Client: An aspartate sits among the valines, alanines and isoleucine on one helical face of my target, a DUF2018 domain-containing protein from Campylobacterota. What suits that surface?

The target is: MSSFIEDEEEYEDSSTDFWGRTPQSSYFEIAKTANQNIVEQELEKVFRRLAVAEKMLEDRDLTDEHERQISTLVIDKEIDDRTASVFIDLVAAIVTQCE

My starting nanobody is: EVQLVESGGGVVQPGGSLRLSCAASGFTSYNYLMHWVRQAPGKGPEWVSSIGGAGLSKLYADSVKGRFTISRDNSKNTLYLQMNSLRPEDTALYYCARTDLEGFLKMYRGEYTDYSSQGTLVTVSS

Modelled complex:
């Protein structure tokens, strides 16, 4: 009669498994160890895109609507997914320049 | 499981252009990267280009920089590759892929082997 599963090995593997990381945690880990000039360059691109987007909203008199949407979408799956995508993009750009 | 269907391949003369499309079915997700990979006759797969969901990262192999442009339309779940100034060495079966970040890193390093689409053939010859 064979024994059933014991899962001590799964505990150990999950604590260090890169697959278990979120896009956010992956970014913060690489940001600590990668070339800081590259990290800063890529982050500046994100901030510059935000500034352009805000200028476009202001030019179209949409600033009040934007603030209302920010409040409405504080908990929202699509916005969460879009946010994670920015982190994924940052990691991909940094890794391909540092490796 | 996401299904990926490539189209737009064909026969073209050197210097010509083609636009490839990859239709994905089953979901819209900003959390995945999408890729073009090609395989020339008798050779292993070669990463060509990748695009992230946020549009911040459009990445190209050195061999195609300046000639190829990747784009995606997340509302249609469609990936595109505009190929200009085509050369005979661009002749290959082109296929698209969708991966998480680890899959992209494997693909970029030449270690990815799980290609699930049929591809579209591009032939560049006079």
């Amino acid at each position: 009669m064979s024994s059933f599963i014991e899962d001590e090995e799964e505990y150990e593997d999950s604590s260090t498994d890169f697959w278990g990381r979120t896009p956010q945690s992956s970014y913060f880990e690489i940001a600590k160890t990668a070339n800081q000039n590259i990290v800063e360059q890529e982050l500046e691109k994100v901030f510059r895109r935000l500034a352009v987007a805000e200028k476009m909203l202001e030019d179209r008199d949409l600033t009040d609507e934007h603030e209302r949407q920010i409040s409405t979408l504080v908990i929202d799956k699509e916005i969460d997914d879009r946010t994670a995508s920015v982190f994924i993009d940052l990691v991909a750009a940094i890794v391909t320049q540092c490796e | 499981e996401v299904q990926l269907v490539e189209s737009g391949g064909g026969v073209v003369q050197p210097g010509g252009s083609l636009r490839l499309s990859c239709a994905a079915s089953g979901f819209t997700s900003y959390n995945y990267l999408m890729h073009w990979v090609r395989q020339a006759p008798g050779k292993g797969p070669e990463w060509v280009s990748s695009i992230g969901g946020a549009g911040l990262s459009k990445l190209y192999a050195d061999s195609v920089k300046g000639r190829f442009t990747i784009s995606r339309d997340n509302s249609k779940n469609t990936l595109y590759l505009q190929m200009n100034s085509l050369r005979p060495e661009d002749t290959a079966l082109y296929y698209c892929a969708r991966t998480d970040l680890e899959g992209f890193l494997k693909m970029y390093r030449g270690e990815y082997t799980d290609y699930s689409s049929q591809g579209t053939l591009v032939t560049v010859s006079s």

Consultant: The structures and outcomes here are all computed, with no measured affinity behind them. Your aspartate is target D89, numbering each chain sequentially rather than by an antibody scheme.

Client: Take N31L/L56I. Binder N31 hydrogen-bonds to target D81, while binder L56 lies against target V46, R49, V86 and D89.

Consultant: This variant outperforms the start in silico and becomes the baseline. L31 trades the hydrogen bond for contact with target S15, D81, A84 and I88, and I56 keeps leucine's partners. Added nonpolar contact may outweigh the loss of backbone bonds to target S85, but neither edit can take sole credit.

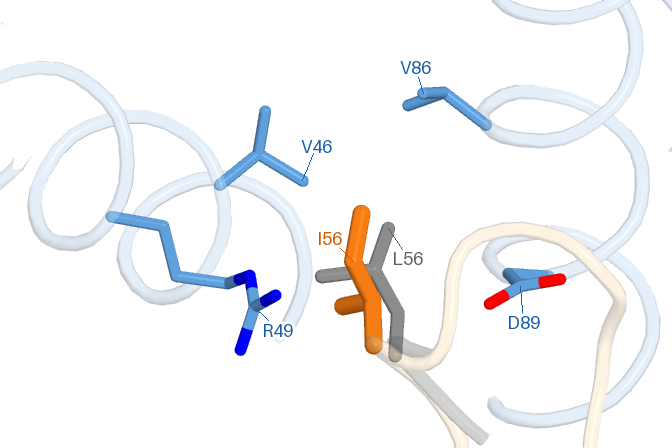
L56I is shown with the old side chain gray, the new one orange, and target V46, R49, V86 and D89 blue. Each close-up shows one of several predicted models, with close polar atoms joined by dashes; the discussion ignores those that don't recur across predictions.

Client: What about G55L/R109P? G55's backbone bonds to target D89, and R109 grazes target E99.

Consultant: It underperforms in silico. L55 reaches target V46, V86 and L90, and P109 meets target T96, but the pose moves and binder I56 leaves target R49. Either edit could restrict its loop's shape.

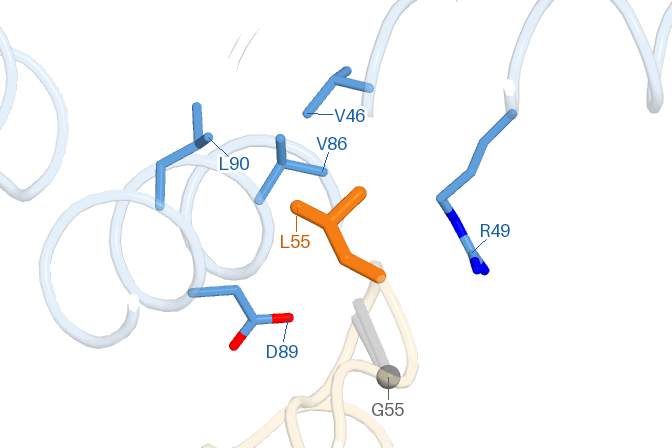
G55L is shown beside target V46, R49, V86, D89 and L90.

Client: And S57R/L59P? S57 hydrogen-bonds to target D89, and L59 rests on target A92.

Consultant: The pair underperforms in silico, despite a salt bridge from R57 to target E42. P59 touches target T96 instead of A92. Proline may distort the binder's strand, though the two effects can't be separated.

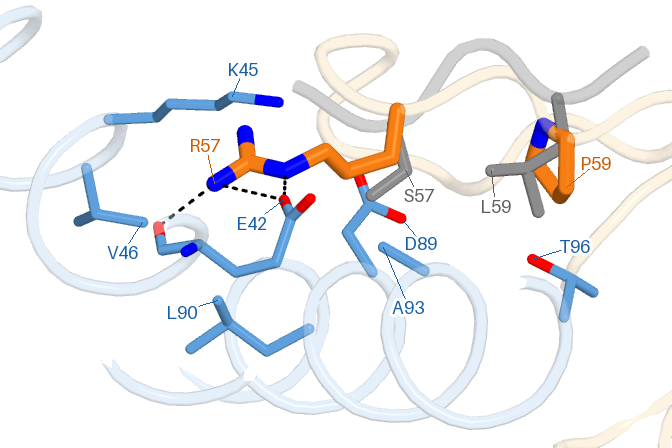
S57R/L59P appears with target E42, K45, D89, A93 and T96.

Client: How does G53D/I56A fare? Both backbones bond to target D89, and I56 also contacts target V46, R49 and V86.

Consultant: In silico, it underperforms. D53 only skims target S85 and D89, A56 scarcely reaches target R49, and neighboring backbone bonds to D89 disappear. Placing an acid near an acid and shrinking a hydrophobic side chain are both plausible costs.

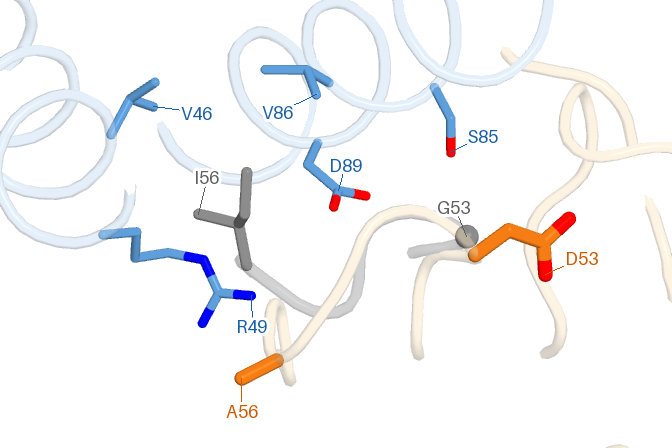
G53D/I56A is drawn with target V46, R49, S85, V86 and D89.

Client: Binder A54 sits against target S85 and V86. What does A54Y do?

Consultant: Tyrosine underperforms alanine in silico. It lies on target R82 and S85, the binder shifts, and binder G53 and G55 lose their backbone bonds to target D89. A rigid ring probably fits poorly here.

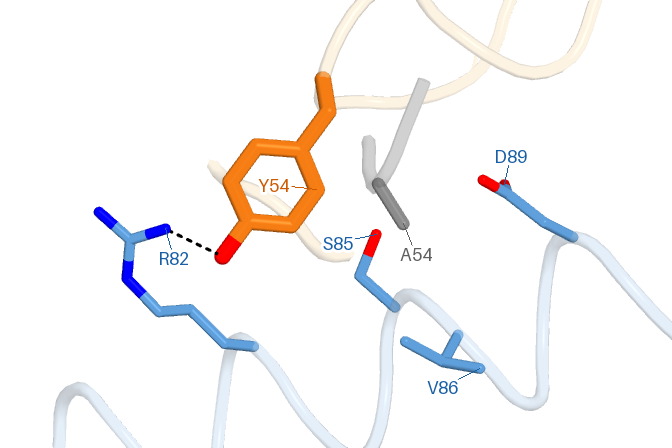
A54Y is shown near target R82, S85, V86 and D89.

Client: Consider Y30K/L33K. Y30 leans on target R82 and hydrogen-bonds to it, and L33 touches target I88.

Consultant: This underperforms by a large margin in silico, and its placement is too uncertain to describe contacts. Lysine could be repelled by target R82 or be costly to bury against I88, or both.

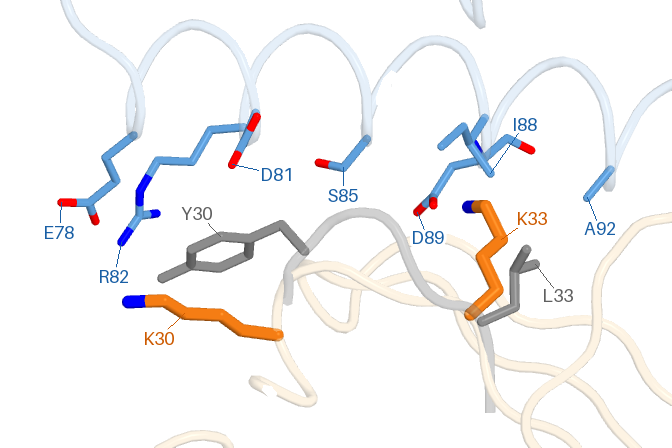
Y30K/L33K is overlaid on the baseline's pose, with target E78, D81, R82 and I88.

Client: Then L33I alone, at that same contact with target I88?

Consultant: It also underperforms in silico. I33 still meets I88, but binder L31 no longer does, and binder Y30 loses its hydrogen bond to target R82. Branching nearer the backbone may nudge those neighbors.

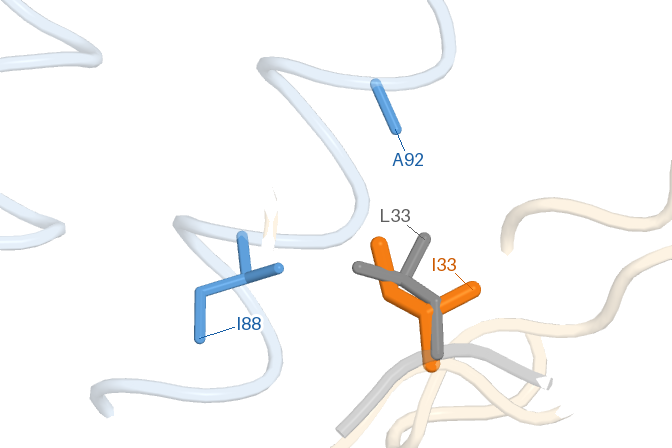
L33I appears beside target I88 and A92.

Client: What of S57L? Serine contacts target D89 through both side-chain and backbone hydrogen bonds.

Consultant: Leucine outperforms it in silico, so S57L joins the baseline. L57 keeps the backbone bond and extends to target A92 and A93, while binder A54 gains backbone bonds to target R49 and D89. A longer side chain likely covers this part of the helix better.

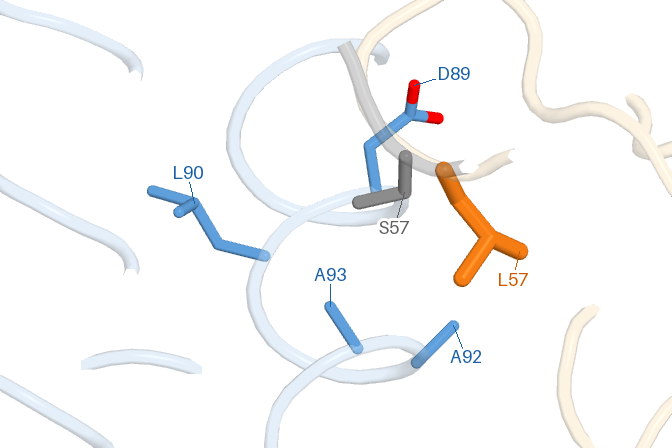
S57L is drawn with target D89, L90, A92 and A93.

Client: And T28A/Y108L? T28 brushes target D81, and Y108 rests against target T96.

Consultant: The variant is about level in silico, so the baseline stays. A28 has no consistent partner and L108 only grazes T96, suggesting that neither original side chain contributes much in this design.

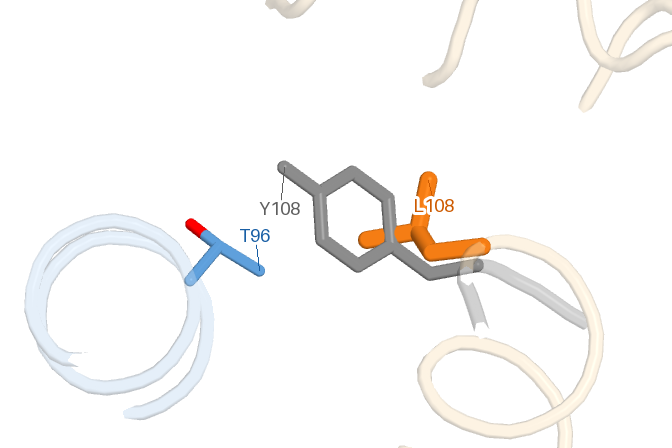
Y108L is shown next to target T96.

Client: What about A54H? A54 now touches target S85, V86 and D89, with backbone bonds to R49 and D89.

Consultant: Histidine underperforms in silico. It retains those bonds and adds one to target S85, yet the pose changes, separating binder I56 from target V86 and loosening binder L57 from target D89. As with tyrosine, the ring may be awkward to accommodate.

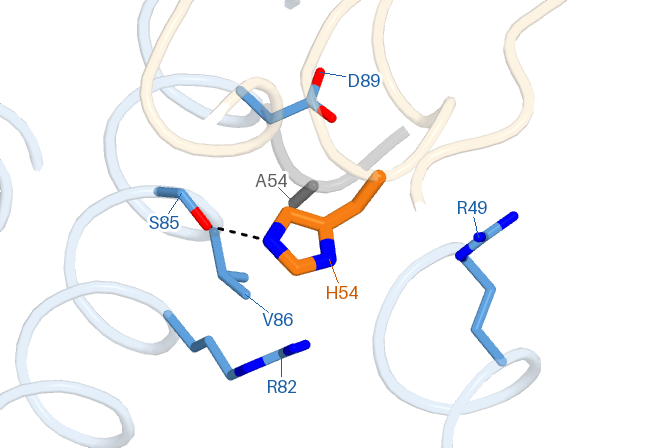
A54H appears among target R49, R82, S85, V86 and D89.

Client: And A54R, starting from those same alanine contacts?

Consultant: Arginine outperforms the baseline in silico and is carried forward. It runs along target R82, S85 and V86, hydrogen-bonds to S85 and forms a salt bridge with D89. The pose shifts here too, costing backbone bonds to D89, but binder Y30, L59 and L101 gain target E78, A92 and I88, respectively. A flexible chain with a positive tip seems to compensate where the rings don't.

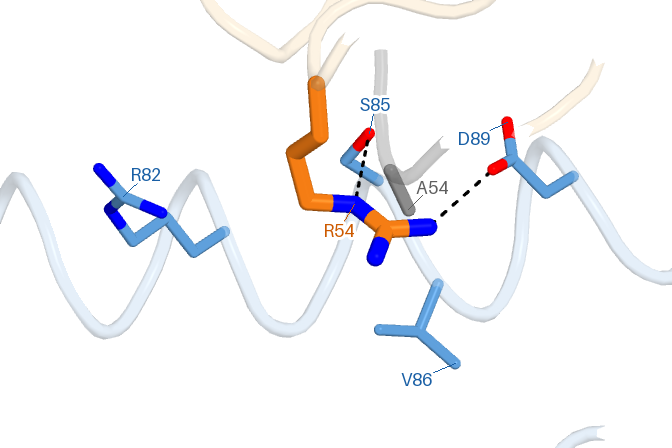
A54R is shown with target R82, S85, V86 and D89.

Client: In this baseline, binder L57 lies against only target D89. How does L57R compare?

Consultant: They roughly tie in silico, and leucine stays. R57 keeps the D89 contact and pairs with target E42, but approaches positively charged target K45. Attraction and repulsion may cancel.

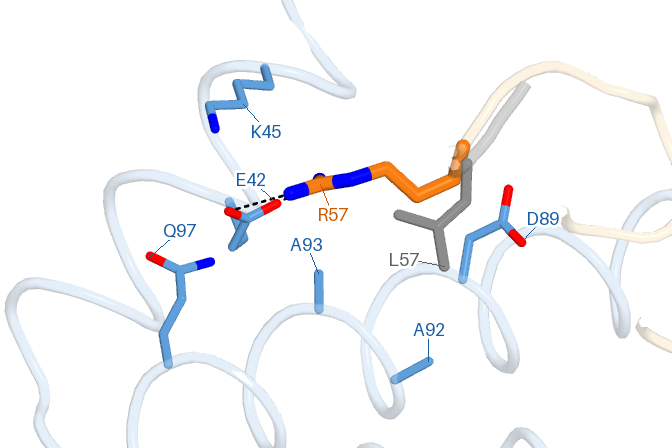
L57R is drawn near target E42, K45 and D89.

Client: What happens with R54D? R54 contacts target R82, S85 and V86 and bridges to D89.

Consultant: The reversal underperforms in silico. D54 loses those contacts and puts a negative charge near target D89, supporting the inference that charge matters here.

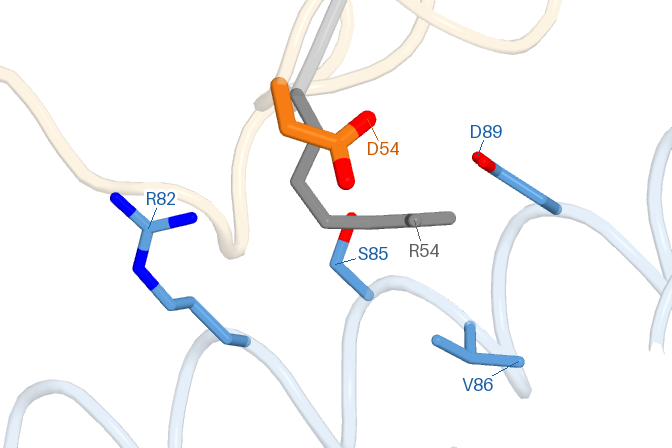
R54D appears with target R82, S85, V86 and D89.

Client: Binder L59 rests on target A92. What about L59Y?

Consultant: In silico, tyrosine underperforms leucine. It meets target T96 instead, and the binder repositions: its L33 leaves target I88, and its R54 loses the bond to target S85 and nears positive target R49. The ring may be too large for leucine's spot.

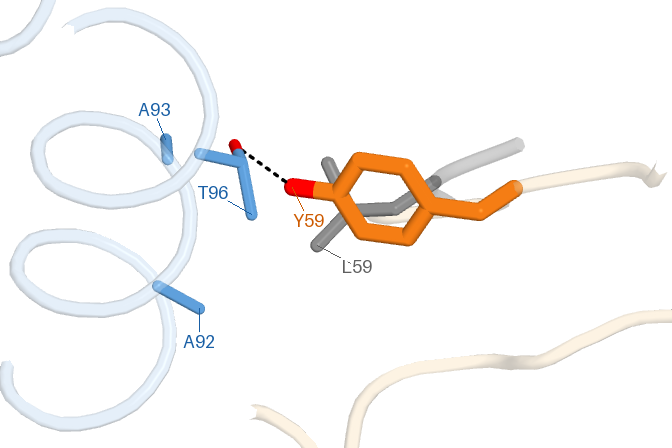
L59Y is shown beside target A92, A93 and T96.

Client: And Y30D/R109K? Y30 spans target E78, D81 and R82 and bonds to R82 and S85, while R109 forms a salt bridge with target E99.

Consultant: Together they underperform in silico. D30 gains a salt bridge to R82 and keeps the backbone bond to S85, but lacks the ring's broad contact, and K109 finds no lasting partner. Either loss could be responsible.

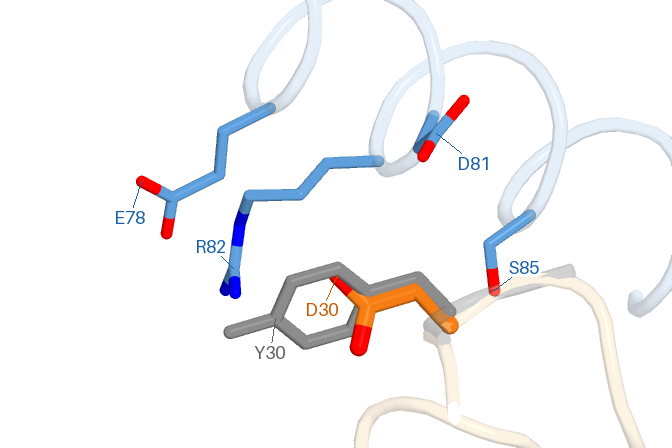
Y30D is drawn with target E78, D81, R82 and S85.

Client: Binder E102 has no stable target contact. What does E102M do?

Consultant: It makes little difference in silico and isn't kept. M102 just brushes target R21, probably too lightly to matter.

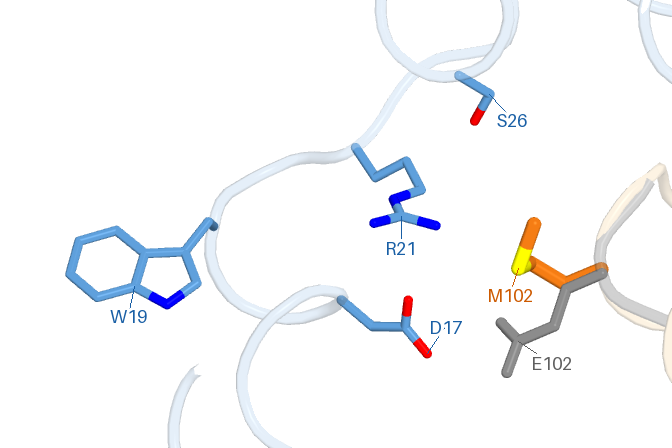
E102M appears with target D17, W19, R21 and S26.

Client: Which design is best overall?

Consultant: N31L/A54R/L56I/S57L, which far outperforms the start in silico and has a confidently predicted interface: EVQLVESGGGVVQPGGSLRLSCAASGFTSYLYLMHWVRQAPGKGPEWVSSIGGRGILKLYADSVKGRFTISRDNSKNTLYLQMNSLRPEDTALYYCARTDLEGFLKMYRGEYTDYSSQGTLVTVSS

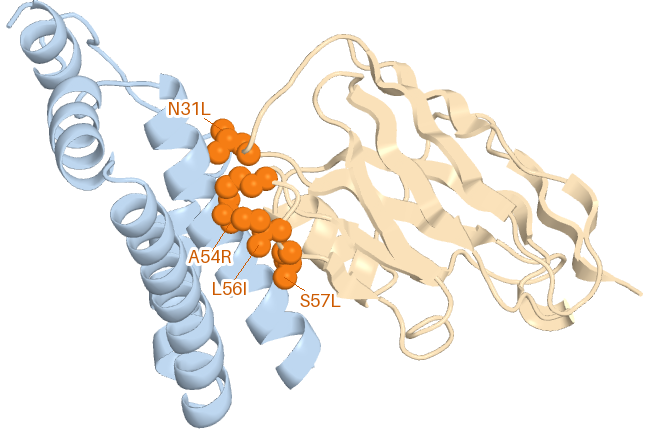
The whole complex shows the target pale blue and the binder pale orange, with N31L/A54R/L56I/S57L as orange spheres.

Client: So what does this target want from a binder?

Consultant: The predictions favor a flexible positive side chain, arginine, at binder 54, facing target D89. Nearby they favor isoleucine at binder 56 with leucine at 31, judged only as a pair, and a longer side chain than serine at 57, where leucine and arginine do about equally well.

They also favor keeping binder Y30 against target R82, and leucines at binder 33 and 59 against target I88 and A92. Binder L101, F104 and L105 cover target V91, A92 and V95, and binder R109 pairs with target E99, though no variant isolates their contributions.

On the binder, the predictions argue against rings or an acid at 54, isoleucine at 33 and tyrosine at 59. Paired edits suggest caution about replacing the glycines at 53 and 55 or introducing prolines, and above all about putting lysines at both 30 and 33.